The site on this DUF3077 domain-containing protein poses a mixed chemical problem: its largely helical surface places acidic and other polar side chains among nonpolar patches. A nanobody must cover those patches while giving hydrogen-bond partners to the polar groups it buries. All structures and binding outcomes here are computed predictions, not assay measurements.

Target sequence: MNAQLAMKTQTTISLYGQLGNHAVVRLPGRRHPGLIVQSDTVAGFIAQLQEAQVSLRSGRTQRAEAEMALLIEVLQDWYAQIEGRLADAGEAMG

Starting nanobody: QVKLEESGGGLVQAGGSLRLSCAASGRTVSRLIMGWFRQTPGKERELVAAIWSGGSYTHYADSVKGRFTISRDNAKSTVYLQMNSLKPEDTAVYYCAAGKDLNDYRYWGPGTQVTVSS

A model of the two together, with the target as the first chain:
Amino acid sequence: MNAQLAMKTQTTISLYGQLGNHAVVRLPGRRHPGLIVQSDTVAGFIAQLQEAQVSLRSGRTQRAEAEMALLIEVLQDWYAQIEGRLADAGEAMG
Amino acid sequence: QVKLEESGGGLVQAGGSLRLSCAASGRTVSRLIMGWFRQTPGKERELVAAIWSGGSYTHYADSVKGRFTISRDNAKSTVYLQMNSLKPEDTAVYYCAAGKDLNDYRYWGPGTQVTVSS
Repeated sequence: MNAQLAMKTQTTISLYGQLGNHAVVRLPGRRHPGLIVQSDTVAGFIAQLQEAQVSLRSGRTQRAEAEMALLIEVLQDWYAQIEGRLADAGEAMG
Repeated sequence: QVKLEESGGGLVQAGGSLRLSCAASGRTVSRLIMGWFRQTPGKERELVAAIWSGGSYTHYADSVKGRFTISRDNAKSTVYLQMNSLKPEDTAVYYCAAGKDLNDYRYWGPGTQVTVSS
């Protein structure tokens, strides 16, 4: 049977730290760690960027900058969490 | 830091309406996602509605779509929840929250009781 037709497979992955709204992982065979996030979080980031686009189109440049900065801050926080959890496990980032 | 304070809760008959307000003070919240949550005893807190920074994008729980409307006034640092066609099952403590995404609400108000009688 073609695995593509099954559309679902199972595998073992490494998890780092406690599970929460997102998970720090390392997939089998991958050098760099990864991040699992919920789909509604991704949809929400899309909405936040769309709000920034609305702000730009209405001439509210400072507001658009602040809206984009929020996403940068989130990604910076997530990257720091990945680094910290790998360090706690005694592993390198890649 | 951000301080959130709800108002507008109370007792209302089924079919009635209430408008909740949430005033934010401290740091500006204009770029944050604002949301309304509710909780009944013995149950987990549930998202009712969320509104993104400019008010152009919103999200509603299926149970309230068409009856509840979230809005925000960034000049007043206030978010609102207009609740129409209220049902007894809407009875809960309603919390205002602010955060970076739908699953990361860092700031919470103390809550306001809404009771819908038959």

Numbering is sequential along each chain and follows no antibody scheme. Every change is made in the binder, on the running best, which is initially the starting nanobody.

## Candidate 1: D104->E

D104->E lengthens a CDR3 acid that only grazes target N21. Predicted binding is essentially unchanged, and the change is not kept. E104 rests against N21, while binder R31 loses contact with target A66, so the small differences may cancel.

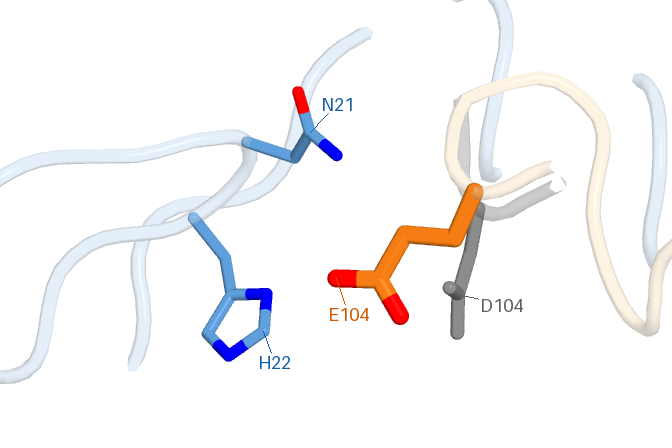
D104->E beside target N21 and H22, with the old side chain gray, the new one orange and target residues blue. Throughout, dashed lines are the polar contacts of just the one model drawn; the description keeps to bonds found in a majority of the models.

## Candidate 2: S53->Q

S53->Q enlarges a CDR2 serine that hydrogen-bonds to target E67 and, through its backbone, to target R63. Predicted binding is greatly reduced. No reliable bound structure emerges, though crowding by the longer side chain is one possible cause.

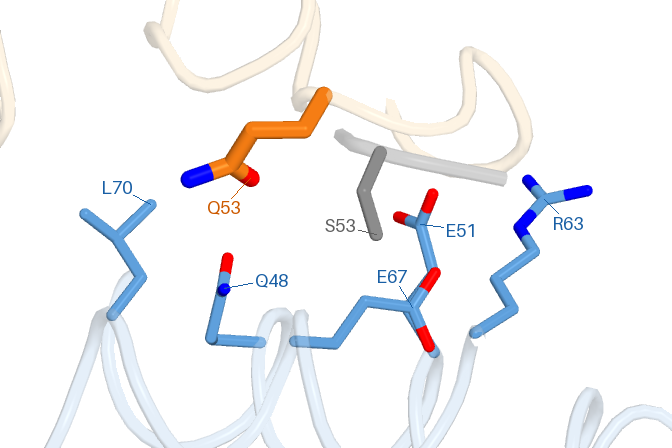
S53->Q with target Q48, E51, R63 and E67.

## Candidate 3: R31->V, W52->N, S53->H

Binder R31, in CDR1, touches target Q48, A66 and L70 and forms a salt bridge with E73. W52 lies across target G44, A47, Q48 and E51, and S53 bonds to target R63 and E67. Replacing all three is expected to hurt severely. The binder cannot be placed with confidence, and no single change can be blamed.

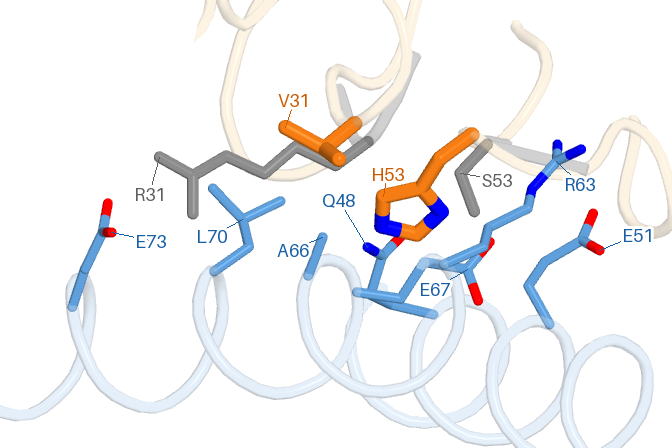
R31->V and S53->H overlaid on the earlier pose, near target Q48, R63, E67 and E73.

## Candidate 4: W52->F

W52->F shrinks the CDR2 ring that covers target A47, Q48 and E51 and hydrogen-bonds to the backbone of G44. Predicted binding is reduced. The pose is uncertain, but phenylalanine lacks both the indole NH and some of the surface, suggesting that aromatic character alone is insufficient.

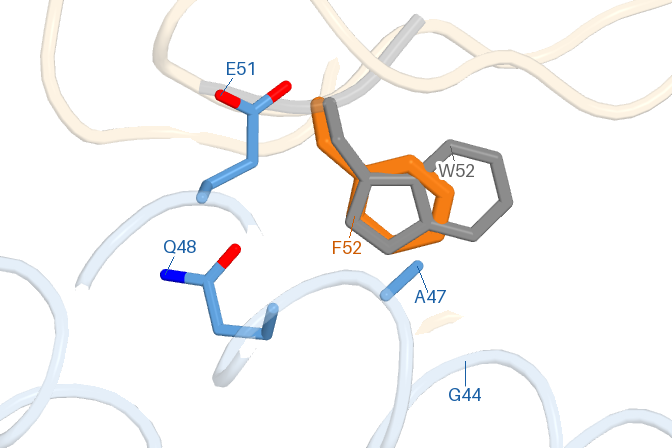
W52->F against target G44, A47, Q48 and E51.

## Candidate 5: S56->R

S56->R adds a positive charge where the binder backbone bonds to target E51. This leaves predicted binding about the same, and the starting design stays. R56 keeps that bond, forms a salt bridge with E51 and touches target V54, while binder S30 gains a backbone bond to target R63. The cost of desolvating and ordering arginine may offset these gains.

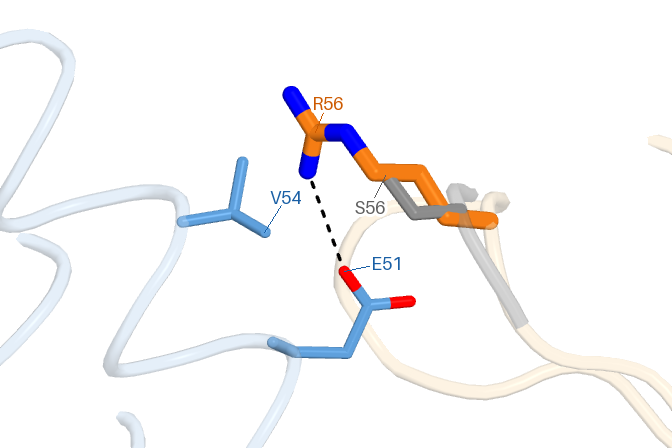
S56->R beside target E51 and V54.

## Candidate 6: I33->V, Y57->R, D104->N

Binder Y57 lies against target A47, Q50 and E51, whereas I33 and D104 only brush target Q48 and N21, respectively. Together the changes sharply reduce predicted binding. There is no dependable pose; loss of the tyrosine ring is a plausible but unisolated cause.

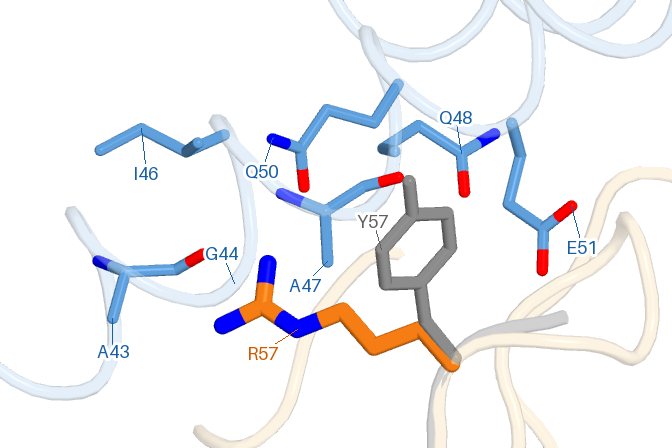
Y57->R overlaid on the earlier pose, near target A47, Q50 and E51.

## Candidate 7: R31->L, S56->T, D104->E

These changes replace the arginine paired with target E73, the serine bonded to target E51 and the aspartate near target N21. Predicted binding is improved, and all three enter the running best.

L31 gives up the bonds to target Q48 and E73 and sits against A66 and E67. T56 adds a second hydrogen bond to target E51, while E104 makes little contact. Elsewhere, binder S30 gains bonds to target R63, and D101 eases away from target F45. Since D104->E alone was neutral, the other two changes probably matter more, but their shares cannot be separated.

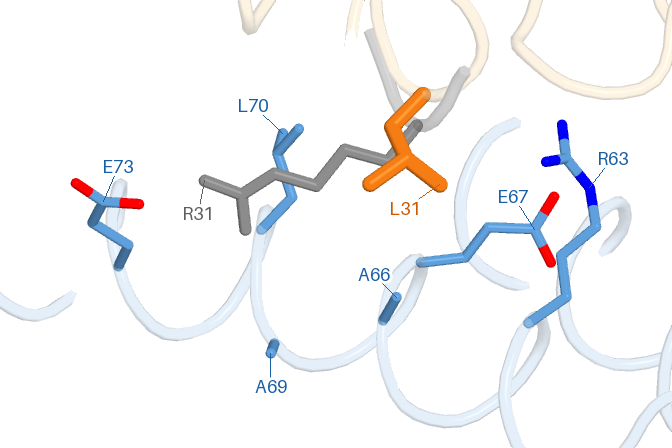
R31->L with target A66, E67, L70 and E73.

## Candidate 8: S53->Q

S53->Q is now made on the new running best, where the serine still bonds to target R63 and E67. Again, predicted binding is greatly reduced. The complex is not confidently modelled, so the recent changes apparently do not accommodate glutamine.

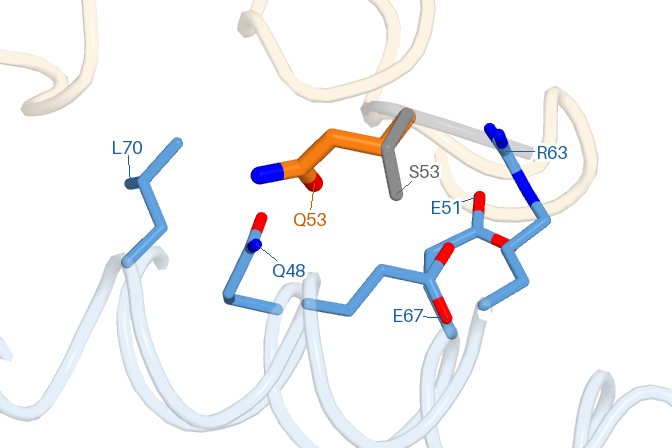
S53->Q overlaid on the earlier pose, near target Q48, E51, R63 and E67.

## Candidate 9: T56->K

T56->K replaces the threonine that bonds twice to target E51. The change is expected to hurt. K56 keeps only the backbone bond and approaches the like charge of target R57. The lost bond and repulsion probably both contribute; unlike the earlier arginine, lysine forms no compensating salt bridge with E51.

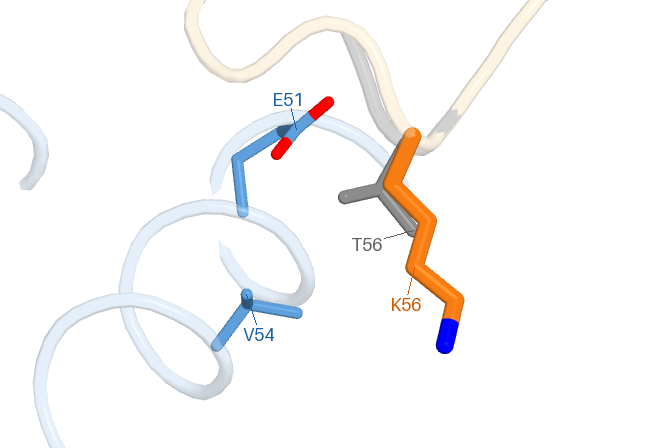
T56->K beside target E51 and V54.

## Candidate 10: G54->D, K100->R, L102->T

The backbone of binder G54 bonds to target E51. In CDR3, K100 lies along target L70 and V74 and pairs with E73, while L102 touches target D40. A large reduction in predicted binding follows, with no trustworthy pose. An acid beside E51 could be repelled, although the other changes may also contribute.

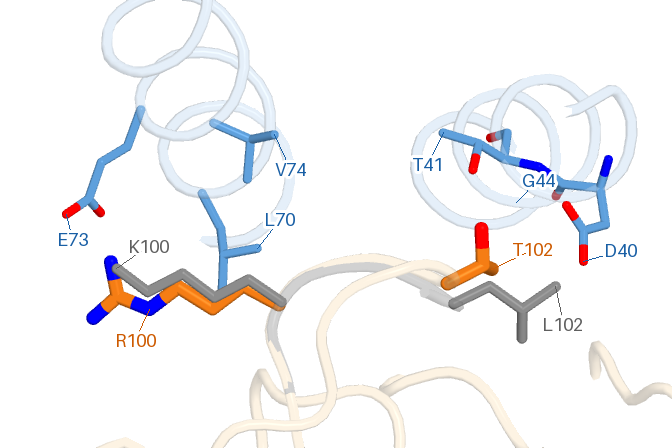
K100->R and L102->T overlaid on the earlier pose, near target D40, L70, E73 and V74.

## Candidate 11: D101->V

D101->V removes a CDR3 charge that makes only glancing contact with target F45, V74 and W78. Predicted binding is improved, making this the running best. V101 nestles against all three residues, and this nonpolar patch probably favors valine over a carboxylate that is costly to strip of water. Binder E104 also gains contact with target N21 and a hydrogen bond to H22, while N103 loses its packing against target N21 and its bond to T41.

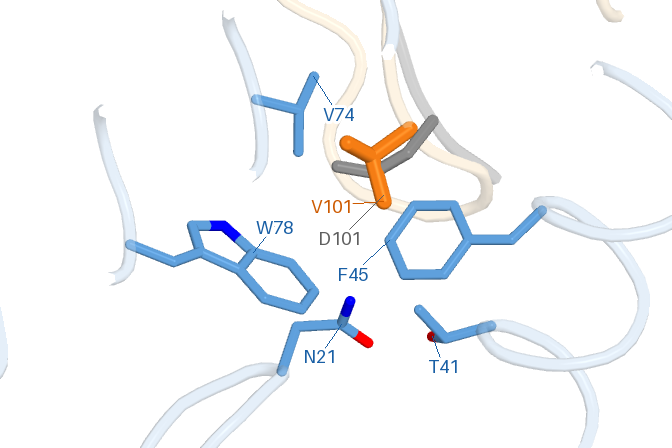
D101->V with target F45, V74 and W78.

## Candidate 12: S30->E, L31->I, G54->I

Binder S30 bonds to target R63, L31 touches target A66 and E67, and G54 bonds to target E51. The combination is expected to hurt badly. No clear binding mode remains. Isoleucine may distort a turn that needs glycine, but that change is not tested alone.

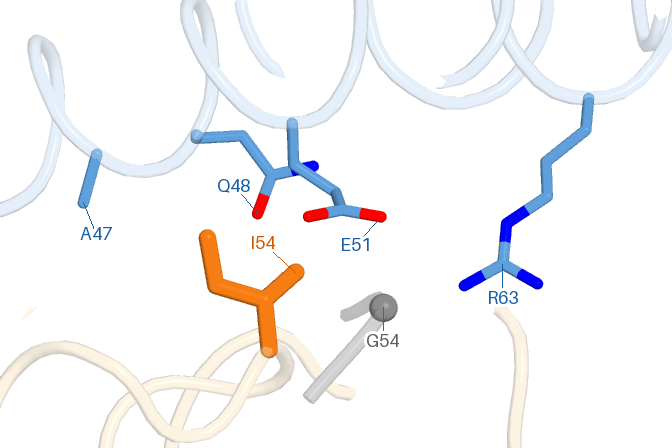
G54->I near target A47, Q48, E51 and R63.

## Candidate 13: S53->Q

With V101 in place, S53->Q again replaces the serine bonded to target R63 and E67. Predicted binding is reduced. Q53 keeps both bonds, touches target E51 and bonds to the backbone of target Q48, which binder I33 and K100 also engage. Binder V101, however, loses contact with target W78. That loss may outweigh the gains, though the contacts do not clearly explain the result.

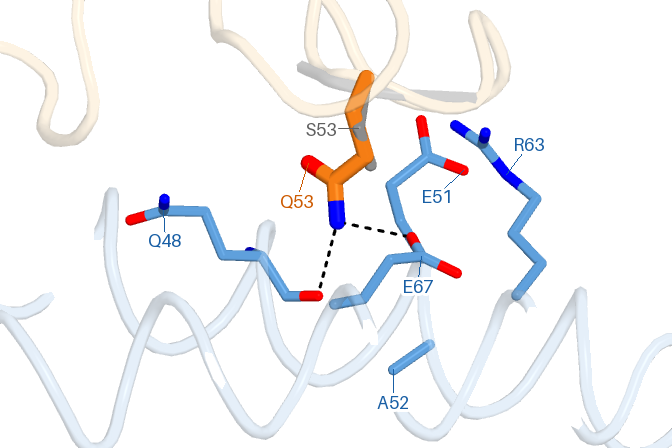
S53->Q among target Q48, E51, A52, R63 and E67.

## Candidate 14: L31->S, L32->I, Y57->T

Binder L31 contacts target A66 and E67, L32 skims target L70, and Y57 covers target A47, Q50 and E51. With all three changed, predicted binding is strongly reduced. The pose is unresolved, but smaller side chains at 31 and 57 would be expected to bury less surface.

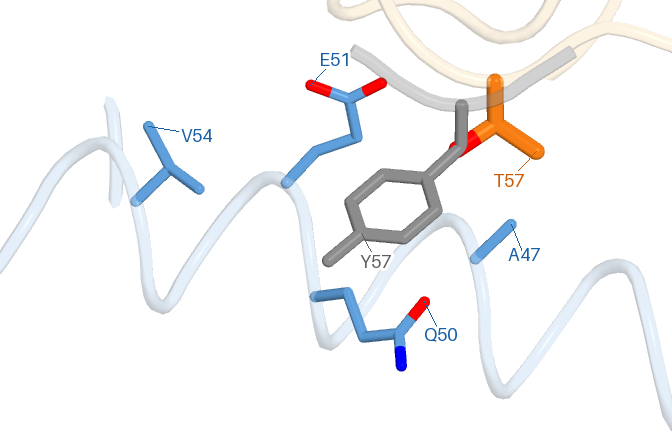
Y57->T against target A47, Q50, E51 and V54.

## Candidate 15: G55->L

G55->L adds a side chain to a CDR2 glycine whose backbone bonds to target E51. This alone greatly reduces predicted binding and leaves no credible pose. The loop may need glycine's small size or backbone freedom to wrap around E51.

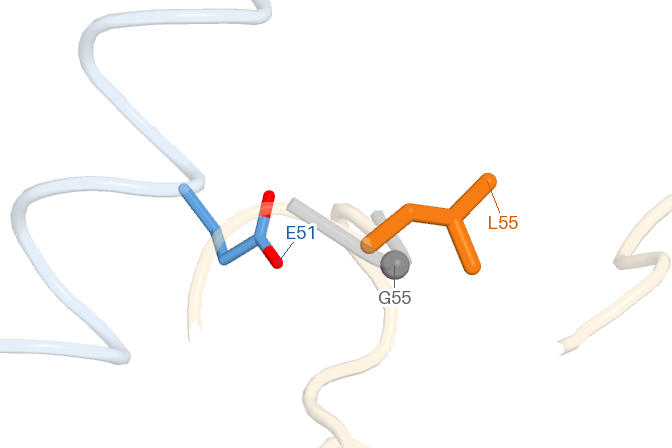
G55->L overlaid on the earlier pose, beside target E51.

## Candidate 16: W52->E

W52->E puts an acid in place of the ring spanning target G44, A47, Q48 and E51. The predicted loss of binding is large. E52 still touches the last three but loses both the packing and the hydrogen bond at G44. Binder V101 also loses target W78, and E104 loses target N21 and H22. As with phenylalanine, the missing indole probably matters, and a negative charge near E51 may add to the cost.

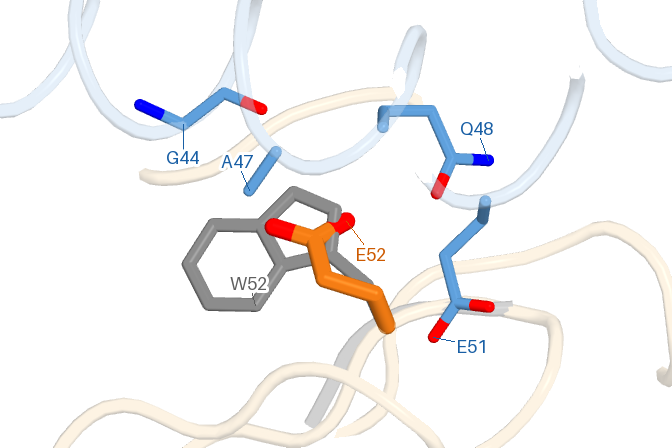
W52->E against target G44, A47, Q48 and E51.

## Candidate 17: S53->D, K100->A, L102->F

Binder S53 bonds to target R63 and E67, K100 engages target L70, E73 and V74, and L102 touches target D40. Predicted binding is much reduced, and the binder's placement is uncertain. An acid beside E67 and removal of the lysine's contacts are both plausible causes.

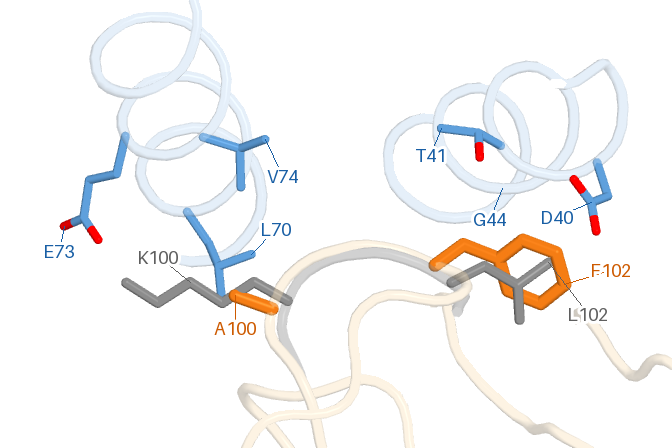
K100->A and L102->F overlaid on the earlier pose, near target D40, L70, E73 and V74.

## Candidate 18: S30->D, S53->Q, L102->F

Binder S30 and S53 both bond to target R63, S53 also to target E67, and L102 rests on target D40. Predicted binding is improved, and all three changes are kept.

D30 forms a salt bridge with R63, and F102 covers target G44 as well as D40. Q53 makes the same contacts as in candidate 13, and binder I33 and K100 again engage target Q48, but now V101 keeps target W78. Because S53->Q alone hurts on this same background, one or both accompanying changes probably offset its cost or help it fit.

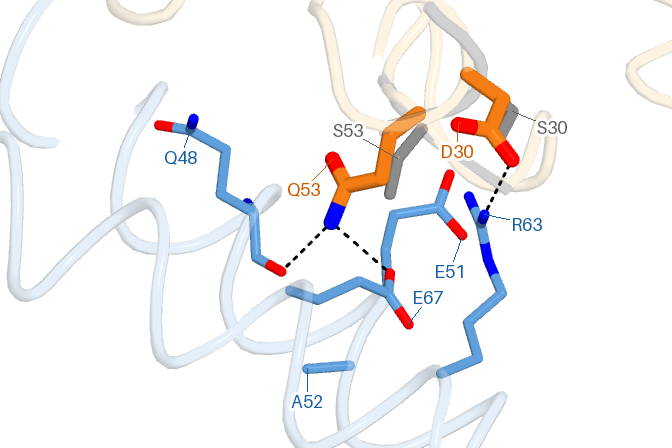
S53->Q and S30->D with target Q48, E51, R63 and E67.

## What the predictions favor

Candidate 18 is the best design overall, with a confidently modelled interface and predicted binding greatly improved over the start. It carries S30->D, R31->L, S53->Q, S56->T, D101->V, L102->F and D104->E.

Final sequence: QVKLEESGGGLVQAGGSLRLSCAASGRTVDLLIMGWFRQTPGKERELVAAIWQGGTYTHYADSVKGRFTISRDNAKSTVYLQMNSLKPEDTAVYYCAAGKVFNEYRYWGPGTQVTVSS

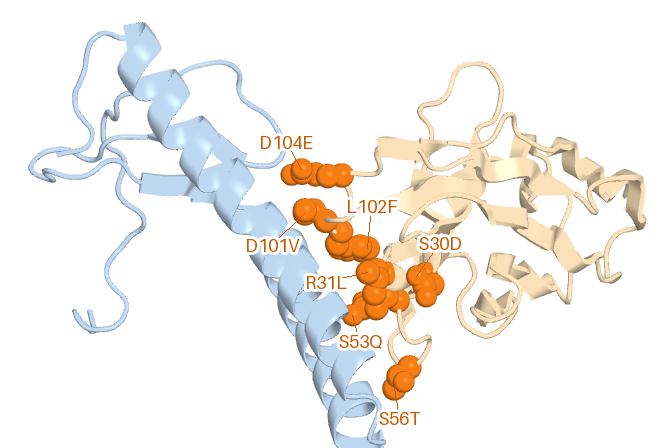
The final complex, with the target pale blue, the binder pale orange and side chains that differ from the start as orange spheres.

The predictions favor a CDR2 that surrounds target E51 with backbone hydrogen bonds from G54, G55, T56 and Y57, with tryptophan at 52 lying along the helix and bonding to target G44. In CDR3, they favor a compact nonpolar residue at 101 for target F45, V74 and W78. Support is less direct, coming from combined changes, for an acid at 30 facing target R63, leucine at 31, threonine at 56, aromatic rings at 57 and 102, and lysine at 100 beside target E73.

They disfavor replacing binder W52, adding bulk at the CDR2 glycines and placing lysine at 56 near target R57. Glutamine at 53 appears in an improved design only alongside D30 and F102, so extra contacts alone are not a dependable sign of better predicted binding.